The starting design is an antibody Fv directed at a DUF192 domain-containing protein from Proteiniclasticum. All structures and outcomes described here are model predictions, not experimental measurements.

Target sequence: MTVVLKKENGEVLLENLKEAQGFMGRFKGLMGKTSLPDNEGLRITPCNSIHCFFMRMNIDVLFLDENLCVVHTIFDMKPWRISKVIRGAKSVVEAESGVFQGKVKVGDCLSIGT

Starting design: VH: QVQLVQSGAEVKKPGSSVKVSCKASGGNAKENLISWVRQAPGQGLEWMGWITFKGGETNYAQKFQGRVIITADESSNTAYMELNSLKSEDTAVYYCAKGVPIGGHYARGSSGVVLAIWGQGTMVTVSS VL: DIVLTQTPLSLPVSLGDQASISCRSSQSFLHSNGGNNLHWYLQKPGQSPKLLIYKVSNRFSGVPDRFSGSGSGTDFTLKISRVEAEDLGVYFCSQVGPLVRYTFGAGTKLELK

Backbone model:
């Protein structure tokens, strides 16, 4: 399902936000793609920590509370890194490196819609 | 095909240390995530910790924090587990196991890594 | 840490029986789409554990279709539709928590009556 991620001021951050599919993520993300399409991201819920084991690209990561307010960010997170457990985080949004940097900061509240 | 071959059985005295090796054959050494899991006789499986070969990052189970040291030698594609201050209750088979990714795109907020490839196990007997 | 409780601890069967093994987690740790990092391993006598089922219901490569997994939230089940001699051994459920930390259940021994 395709949804849009925005800041409160209406700025569109992602036009193609995907949720984790099925009971498990599919091992298809790295296969058949050379990069992420522009405006694509992935939301993982519930989630308060992440790892980049087996990743082949850098990513930007937003940790969100229950109101979709940013409680922590990691920009340009490299493969084979692991975050700490982020208190208050209820979900995570991941996108290609550079998508959120300079546009989103801790304290920003986001909205998800169609 | 990746295989994990462990060092041979050891008999140790209380208070000593043991270092078990786990050599991976095949695969890319930089993409190894190796866990150590032990099993006391007649008991269940107990995860001890993991190491990433790239960067040498470790994470230890709380029970073993301060007694276990997990290391890796990327050039020989080998992981090591050292357990210090041995007691009789440390008598167990020690396994290494390689994490394998299961699905997803980028990072995995709730781990998508399973222990799919196991070594043959190393029996460590601690007796006075 | 997560505690995984398996029942029964011993499950006597006859060959050809259906078998059902339960795993209950002390915490629910789900993705928004119902995904869960709950896995099943089989350890045959004298062997290393082998992965059977990953993420609740997905059979690992080479695992016969008589094995099936189900469950959600905190309650998970492994079923064997018709037990064969090669299925005997100890079954462990496992959950992967934050920071890629592994927990195992105490095991269920599937054995002949």
């Amino acid at each position: 399902m395709t949804v849009v991620l925005k800041k409160e001021n209406g700025e569109v951050l992602l036009e193609n936000l995907k949720e984790a599919q099925g009971f498990m993520g599919r091992f298809k993300g790295l296969m058949g793609k050379t990069s992420l399409p522009d405006n694509e991201g992935l939301r993982i819920t519930p989630c308060n920590s992440i790892h980049c084991f087996f990743m082949r690209m850098n990513i930007d990561v937003l940790f969100l509370d229950e109101n979709l307010c940013v409680v922590h960010t990691i920009f340009d997170m490299k493969p084979w890194r692991i975050s700490k457990v982020i208190r208050g985080a209820k979900s995570v949004v991941e996108a290609e490196s550079g998508v959120f940097q300079g546009k989103v900061k801790v304290g920003d509240c986001l909205s998800i819609g169609t | 095909q990746v295989q994990l071959v462990q060092s041979g059985a050891e008999v140790k005295k209380p208070g000593s240390s043991v270092k078990v090796s786990c050599k991976a054959s095949g695969g890319n050494a930089k993409e190894n995530l190796i866990s150590w899991v032990r099993q006391a006789p007649g008991q269940g499986l107990e995860w001890m910790g993991w190491i990433t070969f790239k960067g040498g990052e470790t994470n230890y189970a709380q029970k073993f924090q301060g007694r276990v040291i997990i290391t890796a030698d990327e050039s020989s594609n080998t992981a090591y587990m050292e357990l210090n201050s041995l007691k009789s209750e440390d008598t167990a088979v020690y396994y290494c196991a390689k994490g394998v990714p299961i699905g997803g795109h980028y990072a995995r907020g709730s781990s998508g890594v399973v222990l799919a490839i196991w070594g043959q196990g190393t029996m460590v007997t601690v007796s006075s | 840490d997560i505690v995984l409780t398996q029942t029964p601890l011993s499950l006597p069967v006859s060959l050809g029986d259906q078998a059902s093994i339960s795993c209950r987690s002390s915490q629910s740790f789900l993705h928004s789409n119902g995904g869960n990092n709950l896995h099943w391993y089989l350890q045959k006598p004298g062997q290393s554990p082998k992965l059977l089922i990953y993420k609740v219901s997905n059979r690992f490569s080479g695992v016969p279709d008589r094995f099936s997994g189900s469950g959600s939230g905190t309650d998970f089940t492994l079923k064997i539709s018709r037990v064969e001699a090669e299925d005997l051994g100890v079954y462990f459920c496992s959950q992967v928590g934050p920071l890629v930390r592994y927990t195992f259940g105490a095991g269920t021994k599937l054995e002949l009556k």

Numbering is sequential along each chain. The Fv sits on a largely hydrophobic patch of target loops. Heavy-chain L33, W50 and T52 and light-chain V100 surround target F53, while heavy-chain P101 and V113 meet target F54. Heavy-chain E31, T52 and K54 lie against target W80. Light-chain L99 covers target I82, K84 and V85, and target H51 contacts both heavy-chain R108 and light-chain V100.

Each trial mutates the incumbent, the best design so far.

## Trial 1

Heavy-chain R108Q/S111R changes two CDR-H3 residues near target H51: R108 rests against it and S111 grazes it. Predicted binding affinity following these mutations turns out higher, and the variant becomes the incumbent.

Q108 hydrogen-bonds through its backbone to target H51 and contacts target M55, while R111 reaches target M31. Heavy-chain A107 also meets target E94, and light-chain H31 meets target N48. The wider contact area probably helps, although neither mutation can be credited alone.

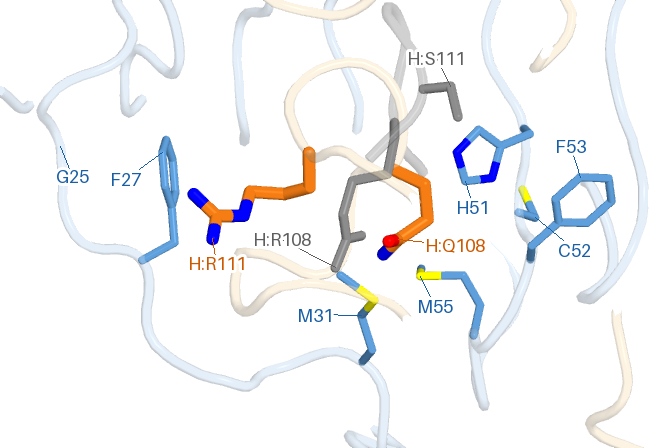
Heavy-chain R108Q/S111R near target M31, H51 and M55, with old side chains in gray, new ones in orange and target residues in blue. Here and below, any dashes link polar atoms that lie close in one sampled model; a bond that most other predictions lack is treated as absent in the text.

## Trial 2

In heavy-chain K30S/P101A/Q108V, the outgoing K30 brushes target W80, P101 contacts target M31 and F54, and Q108 engages target H51 and M55. With these mutations, the modelled complex seems more loosely bound, so the incumbent stays.

No reliable pose emerges. Losing proline's rigidity or adding a β-branched valine could disturb CDR-H3, but the effects cannot be separated.

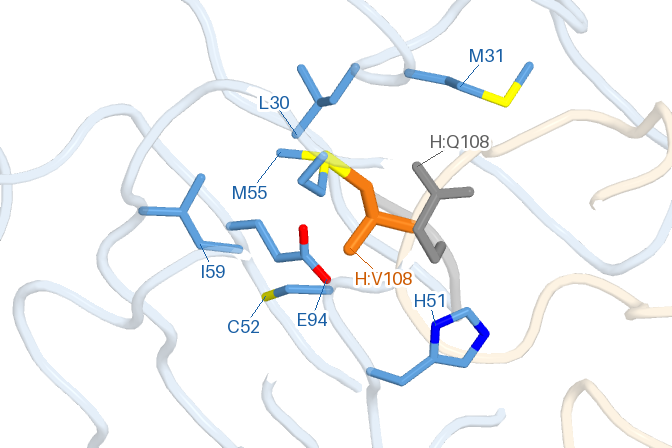
Heavy-chain Q108V near target M31, H51 and M55.

## Trial 3

The binder is altered by heavy-chain L33S, at a CDR-H1 leucine lying against target F53. Its predicted grip on the target is thereby greatly loosened, and the leucine is kept.

The variant cannot be placed with confidence. Serine is small and polar, so the result suggests that the aromatic ring of target F53 needs hydrophobic cover from this position.

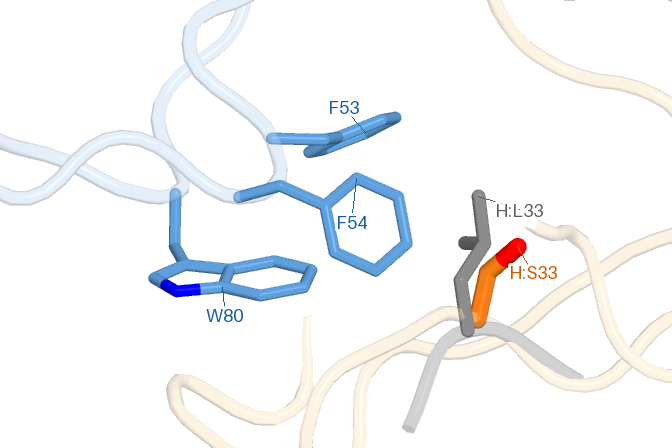
Heavy-chain L33S, overlaid on the incumbent's pose, with target F53, F54 and W80.

## Trial 4

Heavy-chain E31I/A107M replaces a CDR-H1 glutamate that forms a salt bridge with target R56 and touches W80, along with a CDR-H3 alanine lying against target E94. The computed affinity conferred by the pair trails that of the incumbent by a wide margin, and both are dropped.

The binding mode is uncertain. Isoleucine cannot form the salt bridge, and methionine may crowd its surroundings; either could contribute.

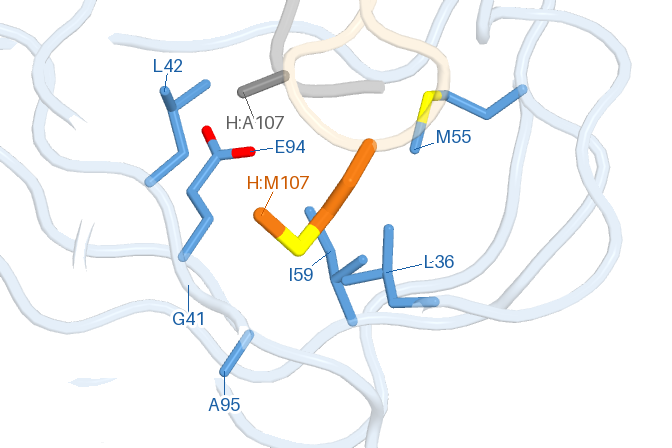
Heavy-chain A107M, overlaid on the incumbent's pose, with target L36, L42, I59 and E94.

## Trial 5

Heavy-chain E31K/S110V reverses the charge facing target R56 and W80 and replaces a CDR-H3 serine that skims target A20. If the binder takes on both, its engagement with the target is expected to be impaired. The incumbent stands.

There is no dependable pose to inspect. Repulsion between the lysine and target R56 is plausible, though the valine may share responsibility.

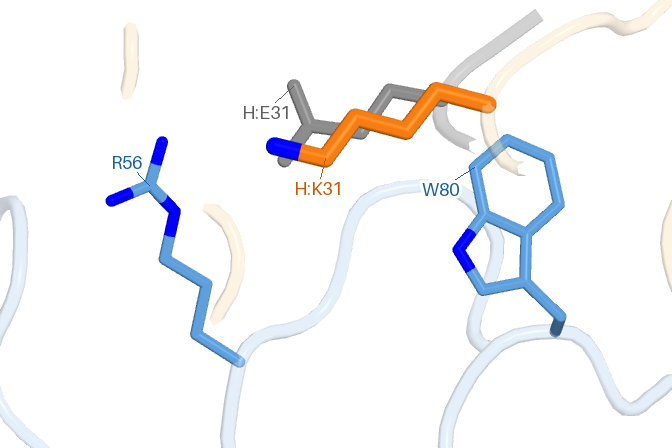
Heavy-chain E31K with target R56 and W80.

## Trial 6

Heavy-chain R111L removes the CDR-H3 arginine that leans on target M31. Predicted affinity following the mutation turns out essentially unchanged, and the arginine remains.

The leucine only grazes target M24. Heavy-chain H105 gains contact with target F27, heavy-chain Y106 loses target I59, and light-chain H31 trades target N48 for P46. These shifts may offset one another, and the positive charge appears dispensable.

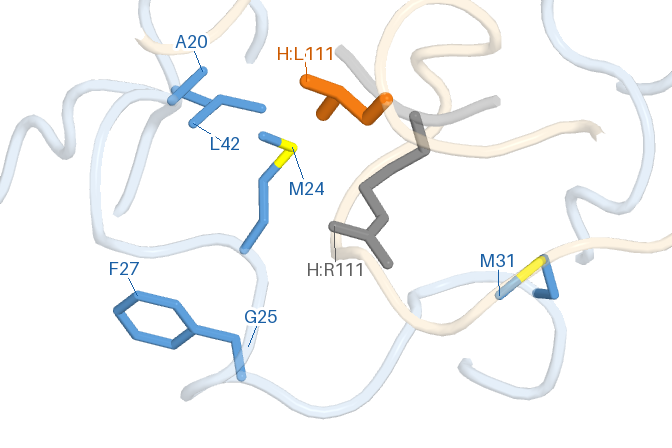
Heavy-chain R111L near target M24, F27 and M31.

## Trial 7

Heavy-chain G104N/V113N is combined with light-chain L30Y. In CDR-H3, G104 shares a backbone hydrogen bond with target L30 and V113 contacts target F54; in CDR-L1, the leucine brushes target P46. With all three mutations, the modelled complex seems far more loosely bound, and none is retained.

No trustworthy pose results. Asparagine could restrict a backbone shape that glycine allows, or make a poor polar neighbour for target F54. The bulkier tyrosine cannot be excluded as a cause.

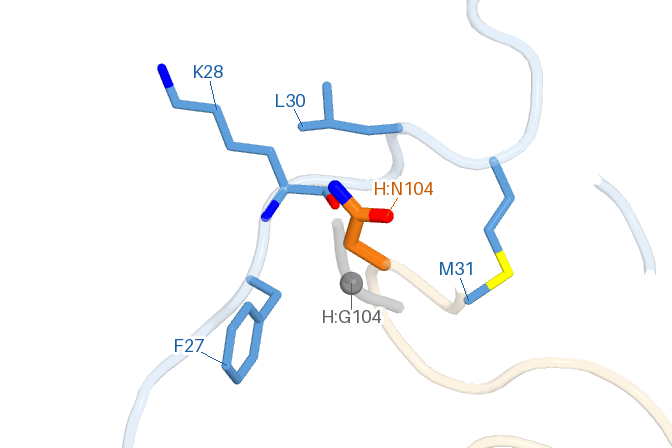
Heavy-chain G104N, overlaid on the incumbent's pose, with target F27, K28, L30 and M31.

## Trial 8

The binder is altered by heavy-chain G109A, at a CDR-H3 glycine in marginal contact with target I44 and H51. Its predicted grip is thereby greatly tightened, making this the new incumbent.

A109 nestles against target I50 and hydrogen-bonds through its backbone to target E94. Heavy-chain Y106 leaves target L36 and I59 to lie against R56, pairing with it backbone to backbone. Heavy-chain A107 picks up target L36, while heavy-chain P101 loses target M31. The added methyl group probably both fills a small space and steadies the loop in a better-fitting shape.

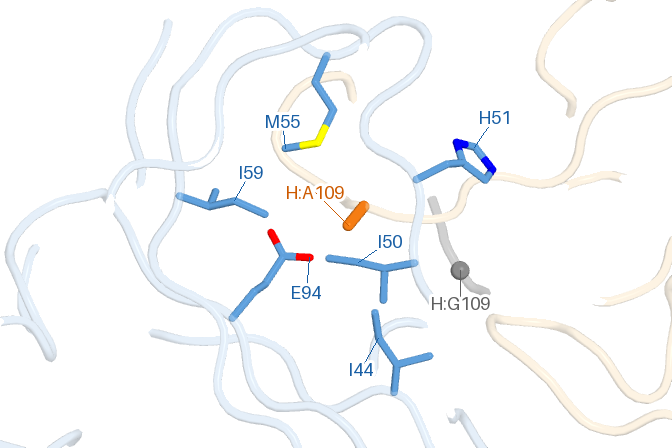
Heavy-chain G109A near target I44, I50, H51 and E94, with the earlier binder overlaid on the variant's pose.

## Trial 9

Heavy-chain E57Q neutralizes a CDR-H2 glutamate resting on target I82. The computed affinity it confers roughly equals that of the incumbent, which is kept.

Q57 forms a hydrogen bond to the backbone of target W80. That bond may merely replace one with water, or compensate for reduced packing on target I82.

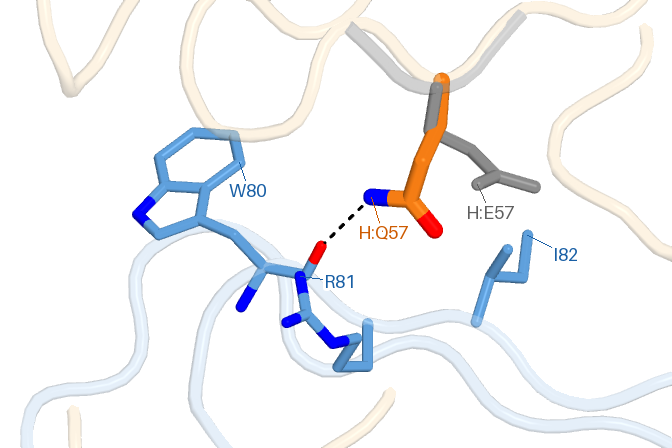
Heavy-chain E57Q with target W80, R81 and I82.

## Trial 10

Heavy-chain K54A shortens a CDR-H2 lysine on target W80, and light-chain H31N replaces a CDR-L1 histidine at the fringe of target P46 and C47. If the binder takes on both, its engagement is predicted to be about preserved. The incumbent is unchanged.

A54 still contacts target W80, and N31 lightly touches target P46. Neither original side chain seems to contribute much.

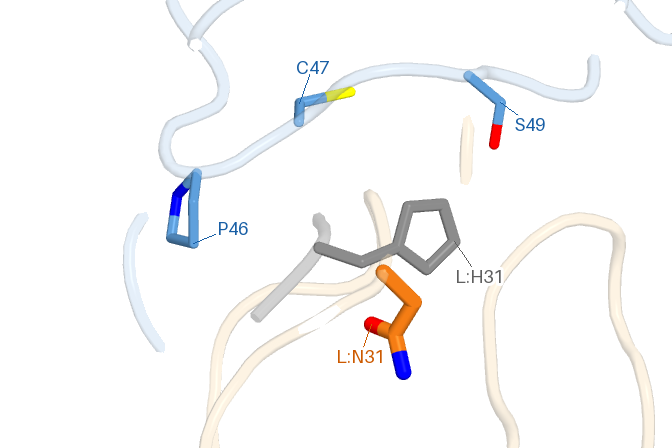
Light-chain H31N with target P46, C47 and S49.

## Trial 11

Heavy-chain E31L replaces the CDR-H1 glutamate, which in the present incumbent lies against target W80. Predicted affinity following this mutation turns out far lower, so the glutamate stays.

The pose shifts, and L31 finds no stable partner. Heavy-chain N32 and P101 gain contacts with target W80 and M31, respectively, but heavy-chain H105 loses target L30, and Y106 loses its packing and backbone bond with target R56.

Every variant replacing E31 has fared worse, and this one isolates the position. Attraction to target R56 may help orient the binder, but the earlier salt bridge is not evident in this incumbent, so the contacts explain the loss only partly.

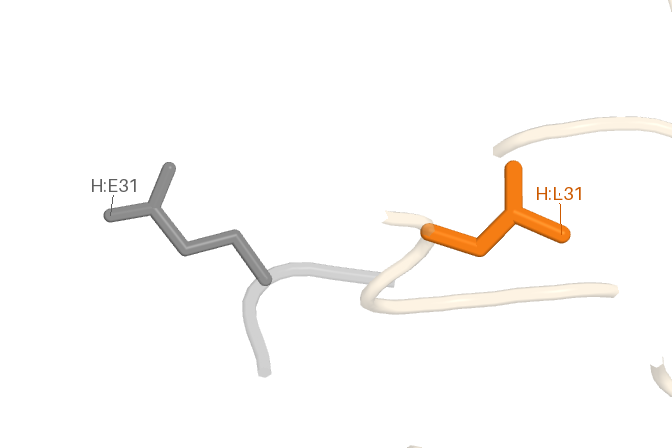
Heavy-chain E31L, with the incumbent overlaid on the variant's pose and no target residue close enough to draw.

## Trial 12

Heavy-chain K54A, now alone, trims the lysine beside target W80. With it, the modelled complex seems about as tightly bound, and the incumbent is retained.

Alanine maintains the contact, suggesting that the lysine's long chain and charge add little.

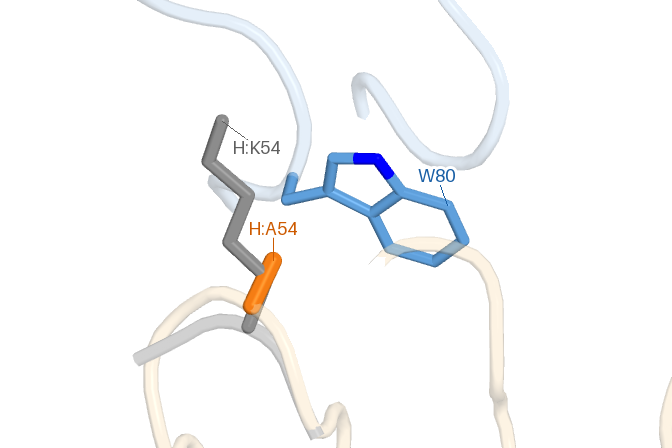
Heavy-chain K54A beside target W80.

## Trial 13

The binder is altered by heavy-chain K54A/A107L and light-chain P98V. Beforehand, K54 touches target W80, A107 contacts target L36 and M57, and P98 in CDR-L3 skims target S49 and V85. The predicted grip is tightened, and all three mutations pass into the new incumbent.

L107 spreads across target L30, K33, T34, S35, L36 and M57. Heavy-chain Y106 gains a hydrogen bond to the backbone of target G32, while heavy-chain Q108 loses target F23. A54 stays on target W80, and V98 only grazes target N48, S49 and V85.

Since K54A alone is neutral, leucine filling a partly hydrophobic recess is an attractive explanation, but no variant separates it from P98V.

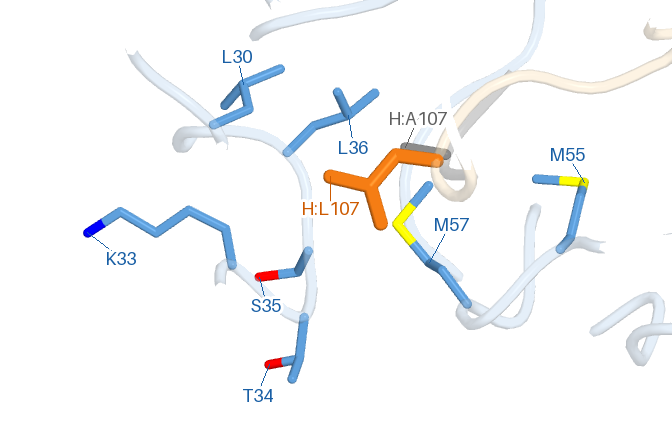
Heavy-chain A107L among target L30, K33, T34, S35, L36 and M57.

## Trial 14

Heavy-chain P101V replaces the CDR-H3 proline on target F54, and light-chain V98A shortens the valine bordering target N48, S49 and V85. The computed affinity conferred by the pair falls far behind that of the incumbent, and neither is adopted.

V101 still meets target F54, and A98 remains peripheral. Light-chain G34 gains a backbone bond with target P46, and light-chain L99 reaches target K84. However, heavy-chain E57 and H105 lose target I82 and L30, respectively, and heavy-chain Y106 loses its backbone bond with target R56. Proline may hold CDR-H3 in shape, which would also fit trial 2, although neither trial changes it alone.

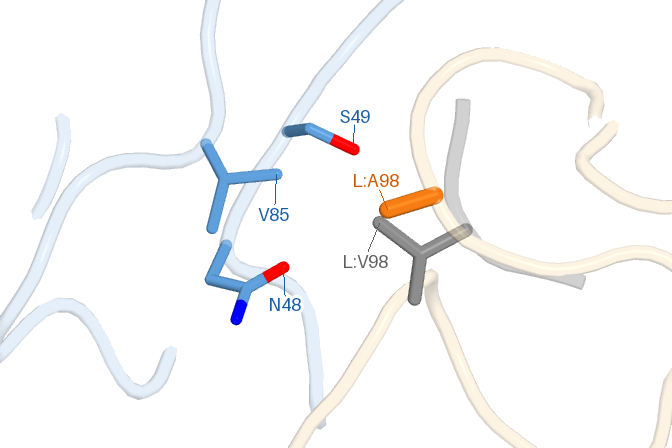
Light-chain V98A with target N48, S49 and V85.

## The resulting design

The best design comes from trial 13 and carries heavy-chain K54A/A107L/R108Q/G109A/S111R with light-chain P98V. It is predicted to bind far better than the start, with a confidently modelled interface.

Final design: VH: QVQLVQSGAEVKKPGSSVKVSCKASGGNAKENLISWVRQAPGQGLEWMGWITFAGGETNYAQKFQGRVIITADESSNTAYMELNSLKSEDTAVYYCAKGVPIGGHYLQASRGVVLAIWGQGTMVTVSS VL: DIVLTQTPLSLPVSLGDQASISCRSSQSFLHSNGGNNLHWYLQKPGQSPKLLIYKVSNRFSGVPDRFSGSGSGTDFTLKISRVEAEDLGVYFCSQVGVLVRYTFGAGTKLELK

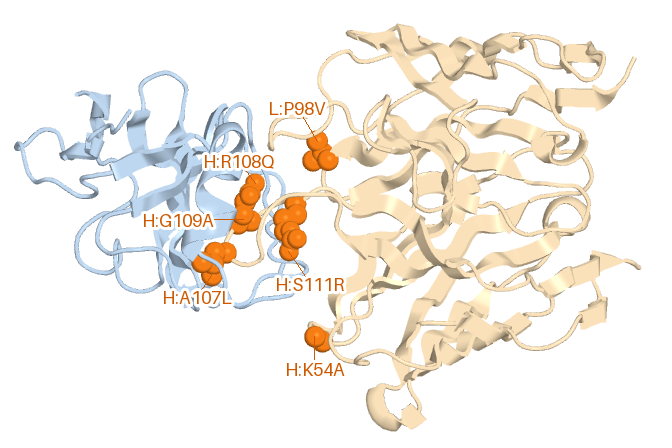
The whole final complex, with the target in pale blue, the binder in pale orange and side chains that differ from the start as orange spheres.

The predictions favor hydrophobic cover for target F53, F54 and I82, supplied by heavy-chain L33, W50, P101 and V113 and light-chain L99 and V100. They also favor a closely fitted CDR-H3, with alanine at heavy-chain 109 and probably leucine at 107. Backbone hydrogen bonds secure this loop, linking heavy-chain Y106 to target R56, A109 to target E94, and S110 and R111 to target H51.

Heavy-chain positions 54, 57 and 111 tolerate the alternatives tried, whereas heavy-chain 31 is best left as glutamate. The clearest changes to avoid are a hydrophobic replacement there and a small polar residue at heavy-chain 33. Less directly, the combined mutations argue against disturbing heavy-chain P101, G104 or V113.